Researcher: Which surface does this 80-residue minibinder cover on its target, a cupin type-2 domain-containing protein from Thermococcaceae?

Target: MIVVKVGEAERIDNPHGVDVKKLIGMENVQILHVTLKPGEGLKKHATPVDAFLYVIKGKGMVEVGDEKEEVRKATLVYLPKEVPHSVENTGSLEMKFLVIKVG

Starting binder: SRAEAERVWAQVQAHLGSIAPYVDQLPSEEARERFRSLHAASADRERFVALPAEERRAILRASRRLYLMHAPYGFLPPDR

Here is the predicted structure of the unmutated complex.
């Protein structure tokens, strides 16, 4: 059994310059916990694997390809492999979400 | 086909390129050796394309596993 508490995870360097913590990295799955302050975001980028974004807290705008959708807690977004996407915290409080990469 | 082999090569480069800036920070010498081995096996595009399809697919799977295990330090290849 593997238990990871976000409060004990270390922040990692990343190209977006925001709070990212790797919760787990396995041969077939990686899970990241992201915290965005108001106005912060993940810059437009693509990943070489399929991924999902699951909102834990707050609200934001997600763009996938040419599609945009406002998302809030308890919302899942599919991020297809090699399709550019971006995320912005559009709220006045912290936005927290998981990024789940699968292979 | 050559086109399929080139697509596989590009995918391998995407996996490994996400790790390359962080190789010295990998958690073990075993992880660094795996990266170097996969990089060597796929560095020359023409040699990679000439490999048997089964071998190309095995390299693709190994590079994807390595990416998922270790490439959390960036969401993007550094040159994008």
């Amino acid at each position: 059994m593997i238990v990871v508490k976000v409060g004990e995870a270390e922040r990692i360097d990343n190209p977006h310059g925001v709070d990212v913590k790797k919760l787990i990295g396995m041969e077939n799955v990686q899970i990241l916990h992201v915290t965005l302050k108001p106005g912060e975001g993940l810059k437009k980028h693509a990943t070489p694997v399929d991924a999902f974004l699951y909102v834990i807290k707050g609200k934001g705008m997600v763009e996938v390809g040419d599609e945009k959708e406002e998302v809030r807690k308890a919302t899942l977004v599919y991020l297809p492999k090699e399709v550019p996407h971006s995320v912005e915290n559009t709220g006045s409080l912290e936005m927290k979400f998981l990024v789940i990469k699968v292979g | 086909s050559r086109a399929e082999a080139e697509r596989v090569w590009a995918q391998v480069q995407a996996h490994l390129g996400s790790i390359a800036p962080y190789v010295d920070q990998l958690p073990s010498e075993e992880a660094r050796e795996r990266f170097r081995s996969l990089h060597a096996a796929s560095a020359d595009r023409e040699r990679f394309v000439a490999l048997p399809a089964e071998e190309r697919r095995a390299i693709l799977r190994a590079s994807r596993r390595l990416y998922l295990m270790h490439a959390p330090y960036g969401f993007l290849p550094p040159d994008r």

Modeller: It covers a patch of strands and neighbouring loops. Binder helix 4 lies against target E27, V49 and K101, helix 1 meets target P48, and the binder's tail loop reaches target I12. All structures and outcomes here are computed rather than measured, and real binding may differ.

Researcher: The first trial changes binder Y to F at position 73, F to I at 75 and L to D at 76. The original loop residues only graze the target around P15.

Modeller: Predicted binding is stronger, making this the incumbent, the design that further edits build on. F73 rests on target N14 and P15, while I75 nestles among H16, V20, L32, L42, H45 and V99. D76 hydrogen-bonds with target H16 and T47 and forms a salt bridge with K101. Hydrophobic burial and charge pairing probably help, but no edit is isolated.

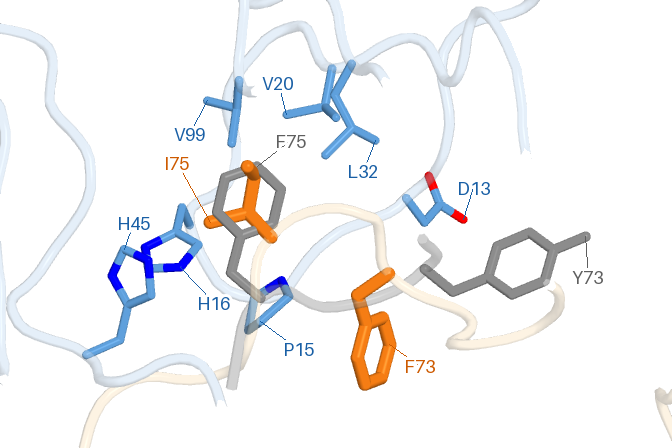
F to I at position 75 and Y to F at 73 near target P15, H16 and V99, with old side chains gray, new ones orange and target residues blue. Here and below, any dashes link polar atoms that lie close in one sampled model; the description keeps to bonds found in a majority of the models.

Researcher: What about P to A at position 77 and D to E at 79? In the loop, P77 touches target P15, and D79 shares a backbone hydrogen bond with target K44.

Modeller: The prediction is essentially unchanged, and the incumbent stays. Both contacts survive, and E79 also reaches target P84. A bond between backbones plausibly tolerates either side chain.

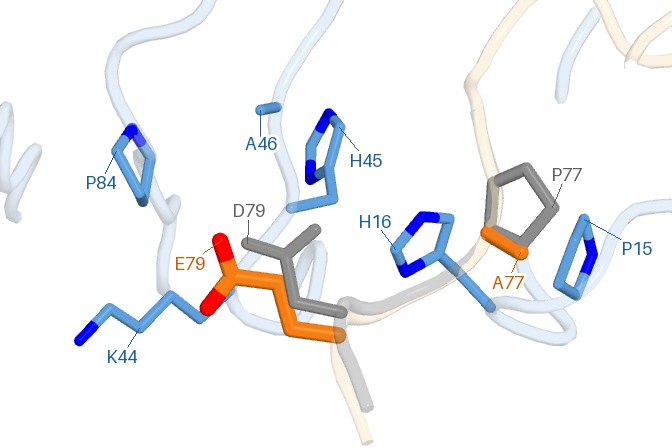
D to E at position 79 and P to A at 77, near target P15, K44 and P84.

Researcher: And S to G at position 1, H to L at 15 and I to F at 75? S1 has no stable target contact, H15 in helix 1 touches and hydrogen-bonds to target P48, and I75 occupies the largely hydrophobic pocket.

Modeller: This draws level in silico and is not kept. L15 still touches target P48, but F75 merely brushes P15, and binder G74 loses its backbone bond to target K101. The contacts do not explain why leaving the pocket costs so little.

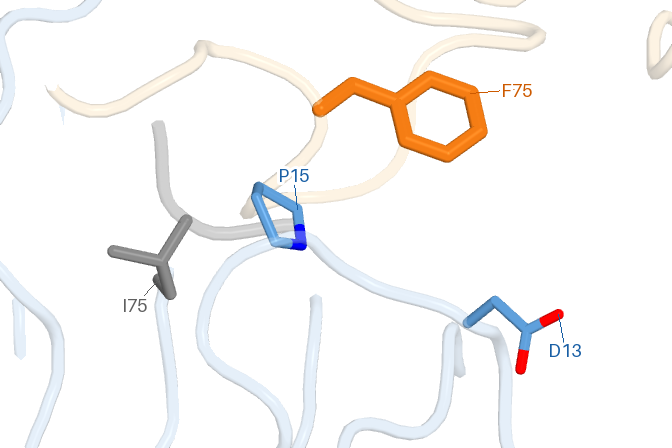
I to F at position 75 near target D13 and P15, with the old binder overlaid on the new pose.

Researcher: What does F to H at position 73 do alone? That loop ring lies against target N14 and P15.

Modeller: Predicted binding is about the same, so F73 remains. Histidine keeps the contact with target P15, suggesting that a more polar ring can serve here.

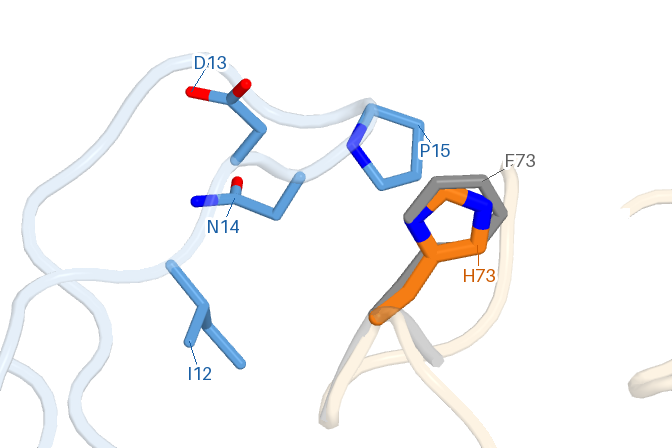
F to H at position 73, beside target N14 and P15.

Researcher: Next come A to K at position 71, F to Y at 73 and P to E at 77, all in the loop. A71 skims target Q30, and the others touch P15.

Modeller: The variant falls far behind in the prediction, with no reliable placement on the target. Tyrosine is present in the starting design, so the new charges seem likelier culprits, though their effects cannot be separated.

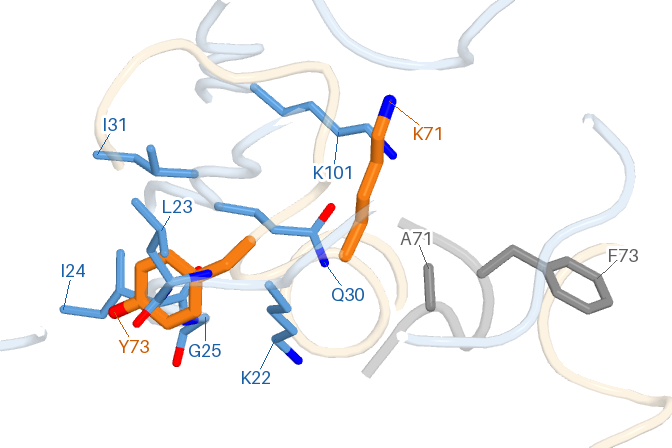
F to Y at position 73 and A to K at 71, overlaid on the earlier pose near target K22, Q30 and K101.

Researcher: How about S to T at position 18 and L to E at 68? S18 in helix 1 grazes target P48. L68 in helix 4 sits against target E27, N28, V49 and K101, with a backbone bond to Q30.

Modeller: Predicted binding is much weaker, and no convincing complex emerges. Glutamate probably pays a price for shedding water where leucine fits snugly, especially near acidic target E27.

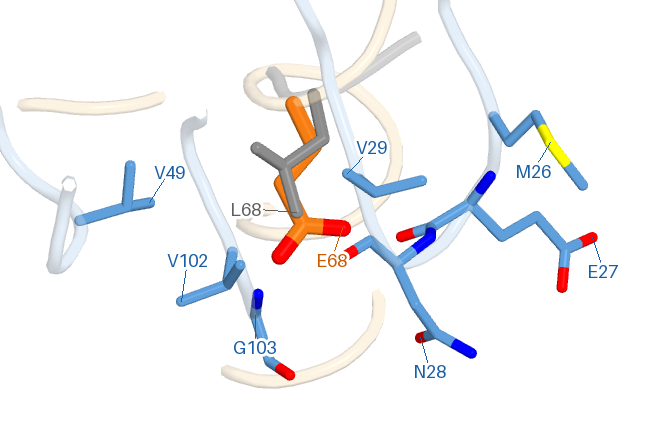
L to E at position 68, overlaid on the earlier pose near target E27, N28 and V49.

Researcher: And L to A at position 68 alone, shortening that same side chain between target N28, V49 and K101?

Modeller: It underperforms heavily in silico, again without a dependable pose, so leucine stays. Alanine adds no charge, which suggests that leucine's hydrophobic bulk is what both replacements lack.

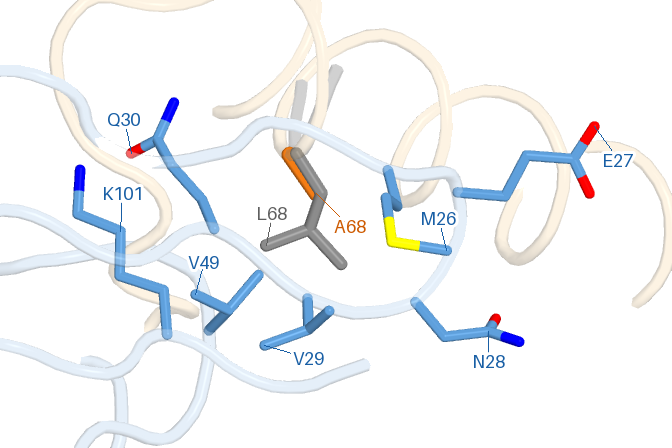
L to A at position 68, overlaid on the earlier pose near target N28, V49 and K101.

Researcher: What follows from R to Y at position 65 and P to I at 78? R65 in helix 4 touches target E27, and loop residue P78 meets target P15, H16 and K43.

Modeller: The pair is predicted to weaken binding and is dropped. Y65 still touches target E27, but binder L68 and M69 no longer do, and I78 moves to target H45. Losing either the positive charge or proline's rigidity could be responsible.

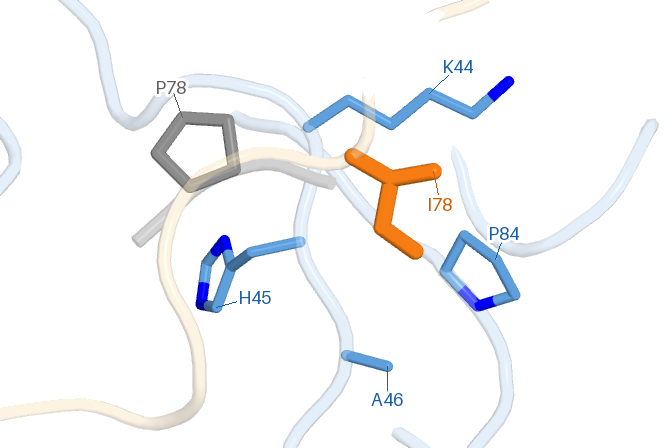
P to I at position 78 near target K44 and H45, with the old binder overlaid on the new pose.

Researcher: Consider F to L at position 73 and G to V at 74. F73 contacts target N14 and P15, while the G74 backbone bonds to target K101.

Modeller: This comes out far behind in the prediction, and its placement is uncertain. Glycine permits backbone angles and close approaches that branched valine resists, so the loop may lose its shape, although leucine could contribute.

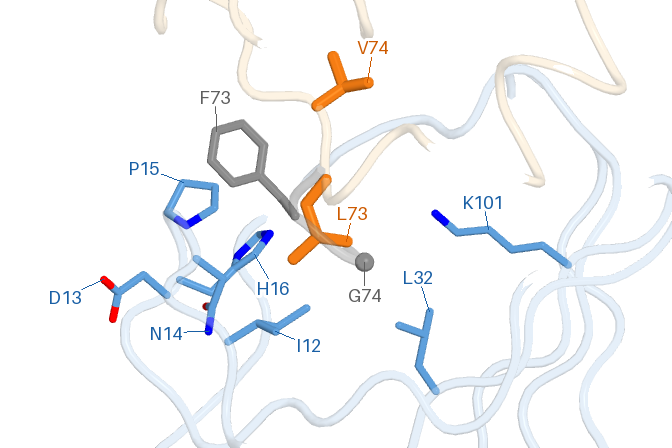
F to L at position 73 and G to V at 74, overlaid on the earlier pose near target N14, P15 and K101.

Researcher: What of L to E at position 68, I to R at 75 and D to F at 76? L68 lies against target V49, I75 fills the pocket, and D76 pairs with target K101.

Modeller: Together they are predicted to weaken binding greatly, leaving no trustworthy pose. Two hydrophobic contacts become charged and a salt-bridge partner disappears, though losing L68 might be enough.

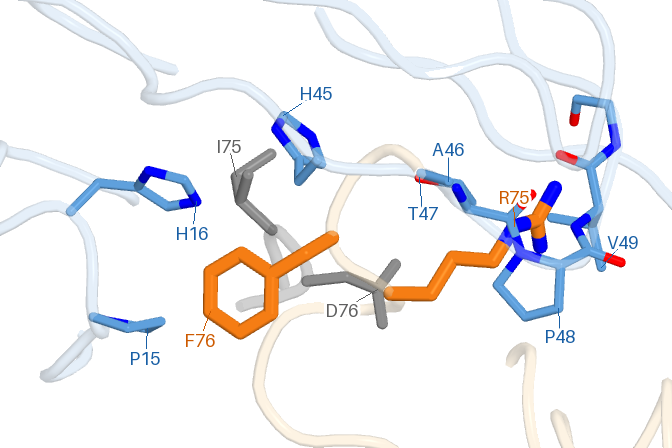
I to R at position 75 and D to F at 76, overlaid on the earlier pose near target H16, H45 and T47.

Researcher: Then D to T at position 76, P to I at 77 and P to T at 78? D76 bonds with target H16, T47 and K101, and both prolines rest on target P15.

Modeller: Predicted binding hardly moves, and the incumbent stands. The new residues make little contact, and I75 loses target H16 and V20. However, binder F73 picks up those two, and A71 gains a backbone bond to target Q30, so rearrangement may compensate.

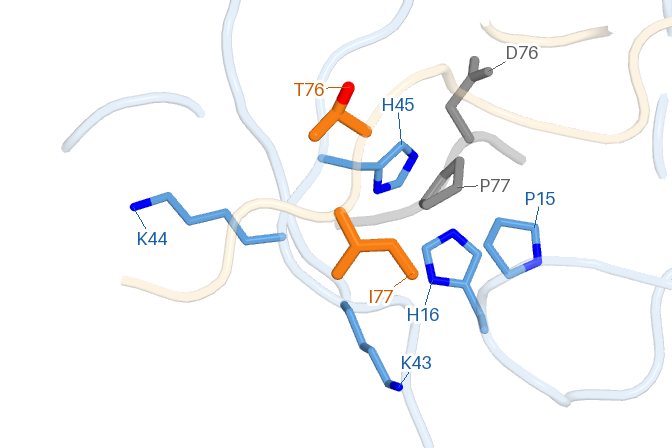
D to T at position 76 and P to I at 77 near target K44 and H45, with the old binder overlaid on the new pose.

Researcher: How do H to L at position 15 and R to H at 64 fare? H15 contacts target P48, and R64 in helix 4 touches target V49 and G103.

Modeller: The variant outperforms the incumbent in silico and replaces it. L15 lies on target P48 without the hydrogen bond, and H64 retains only G103. Leucine may suit the nonpolar proline ring, but it also appears in an earlier tie, and the contacts offer no clear explanation.

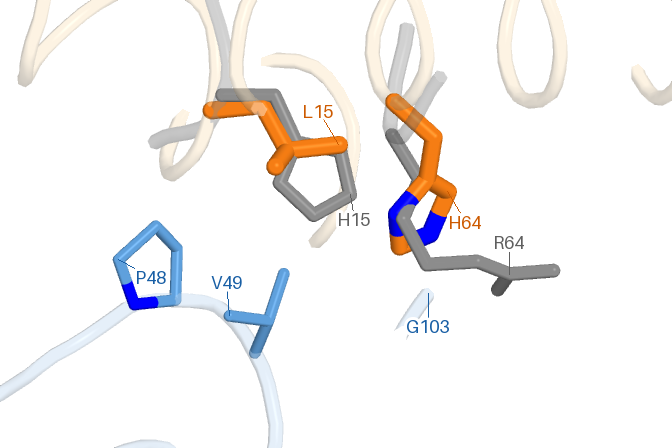
R to H at position 64 and H to L at 15, near target P48, V49 and G103.

Researcher: And H to D at position 70? This helix 4 residue has no lasting contact with the target.

Modeller: It is predicted to strengthen binding and is carried forward. D70 makes no stable contact either, so the cause is unclear. Longer-range attraction to target lysines such as K22 is one possibility.

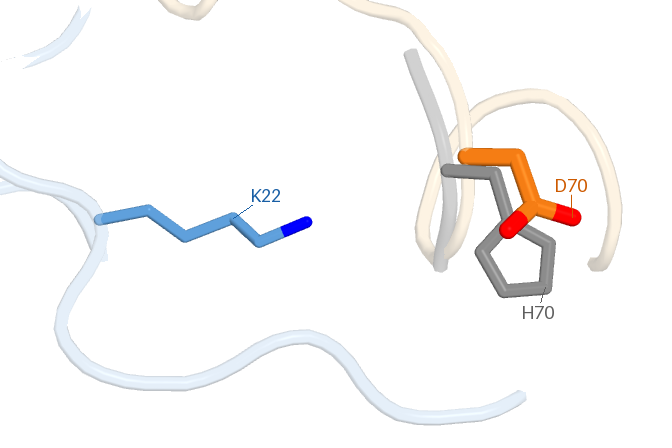
H to D at position 70, shown with target K22.

Researcher: What about F to D at position 73 and G to L at 74? F73 now touches target P15, and G74 still bonds to target K101.

Modeller: Predicted binding is far weaker, and neither edit is kept. D73 gains a salt bridge with target K22, but the bond at 74 disappears, binder Y67 stops packing against K101, and I75 loses target V34 and L42. As with valine, a side chain at 74 may distort the loop.

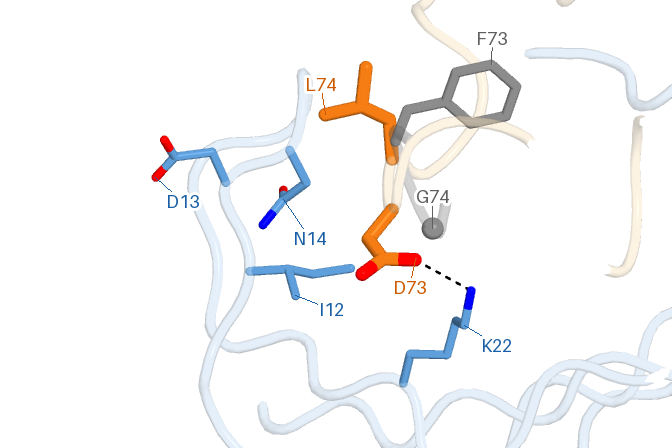
F to D at position 73 and G to L at 74 near target I12 and K22, with the old binder overlaid on the new pose.

Researcher: Take R to E at position 65 and P to A at 78. R65 adjoins target E27, and P78 spans target P15, H16 and K43.

Modeller: That underperforms in silico, so the incumbent holds. E65 puts a negative charge beside target E27, and A78 keeps only K43. Repulsion and reduced packing may both count.

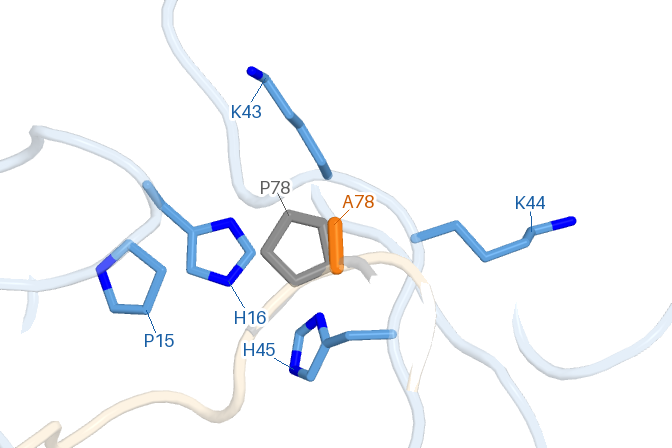
P to A at position 78, near target P15, H16 and K43.

Researcher: And A to E at position 3, I to L at 19 and M to R at 69? The first two, in helix 1, lack stable target contacts. M69 in helix 4 touches target M26 and E27, with a backbone bond to K22.

Modeller: This comes out ahead in the prediction and becomes the incumbent. R69 keeps the backbone bond and lies against target G25, binder R65 gains a salt bridge with E27, and E3 and L19 stay off the interface. Added positive charge near target E27 may help, but no single edit can be credited.

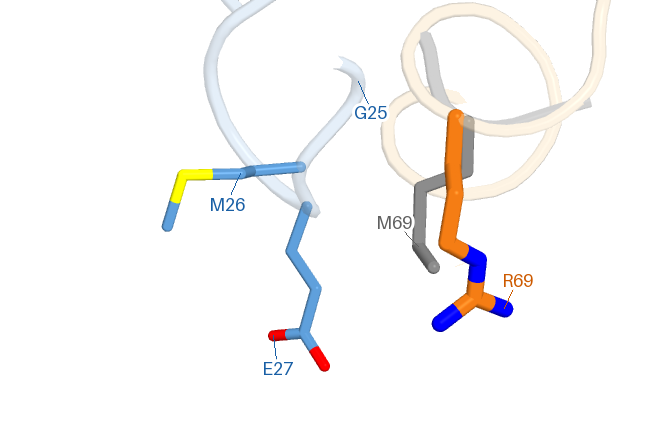
M to R at position 69, near target G25, M26 and E27.

Researcher: How about H to Y at position 64, L to A at 68 and D to T at 76? H64 touches target G103, L68 now sits against target N28, V29, Q30 and K101, and D76 meets target H16, T47 and K101.

Modeller: Predicted binding is much weaker, with no credible placement, so the incumbent stays. Shortening L68 is the likeliest cause, since that edit alone is very costly in an earlier trial, though the other two may contribute.

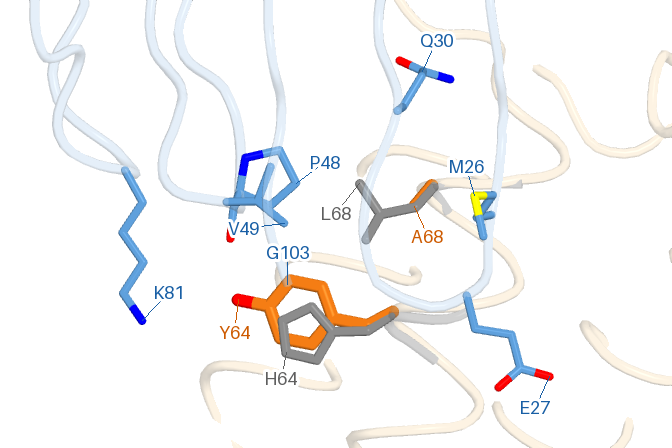
L to A at position 68 and H to Y at 64, overlaid on the earlier pose near target Q30, V49 and G103.

Researcher: Which design is best overall?

Modeller: That incumbent, whose predicted binding is far stronger than the starting design's, with a confidently modelled interface. It carries E3, L15, L19, H64, R69, D70, F73, I75 and D76.

Final binder: SREEAERVWAQVQALLGSLAPYVDQLPSEEARERFRSLHAASADRERFVALPAEERRAILRASHRLYLRDAPFGIDPPDR

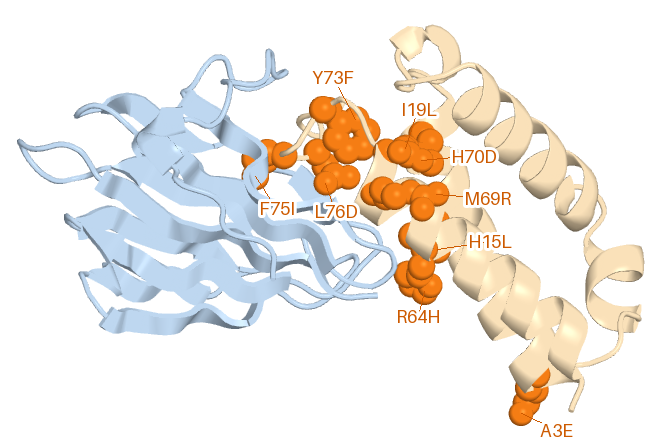
The final complex, with the target pale blue, the binder pale orange and side chains that differ from the start as orange spheres.

Researcher: What does this target want from a binder?

Modeller: The predictions most clearly favor a bulky hydrophobic leucine at binder position 68. Around it, they favor a helix presenting Y67 to target P48, V49 and K101, and a positive side chain at 65 facing target E27. In the loop, they favor glycine at 74, isoleucine at 75 in the pocket, aspartate at 76 beside target K101 and proline at 78, although some combinations replace 75, 76 or 78 at no apparent cost. They argue against shrinking or charging 68 and, less certainly because those edits come paired with others, against a bulky side chain at 74 or an acid beside target E27.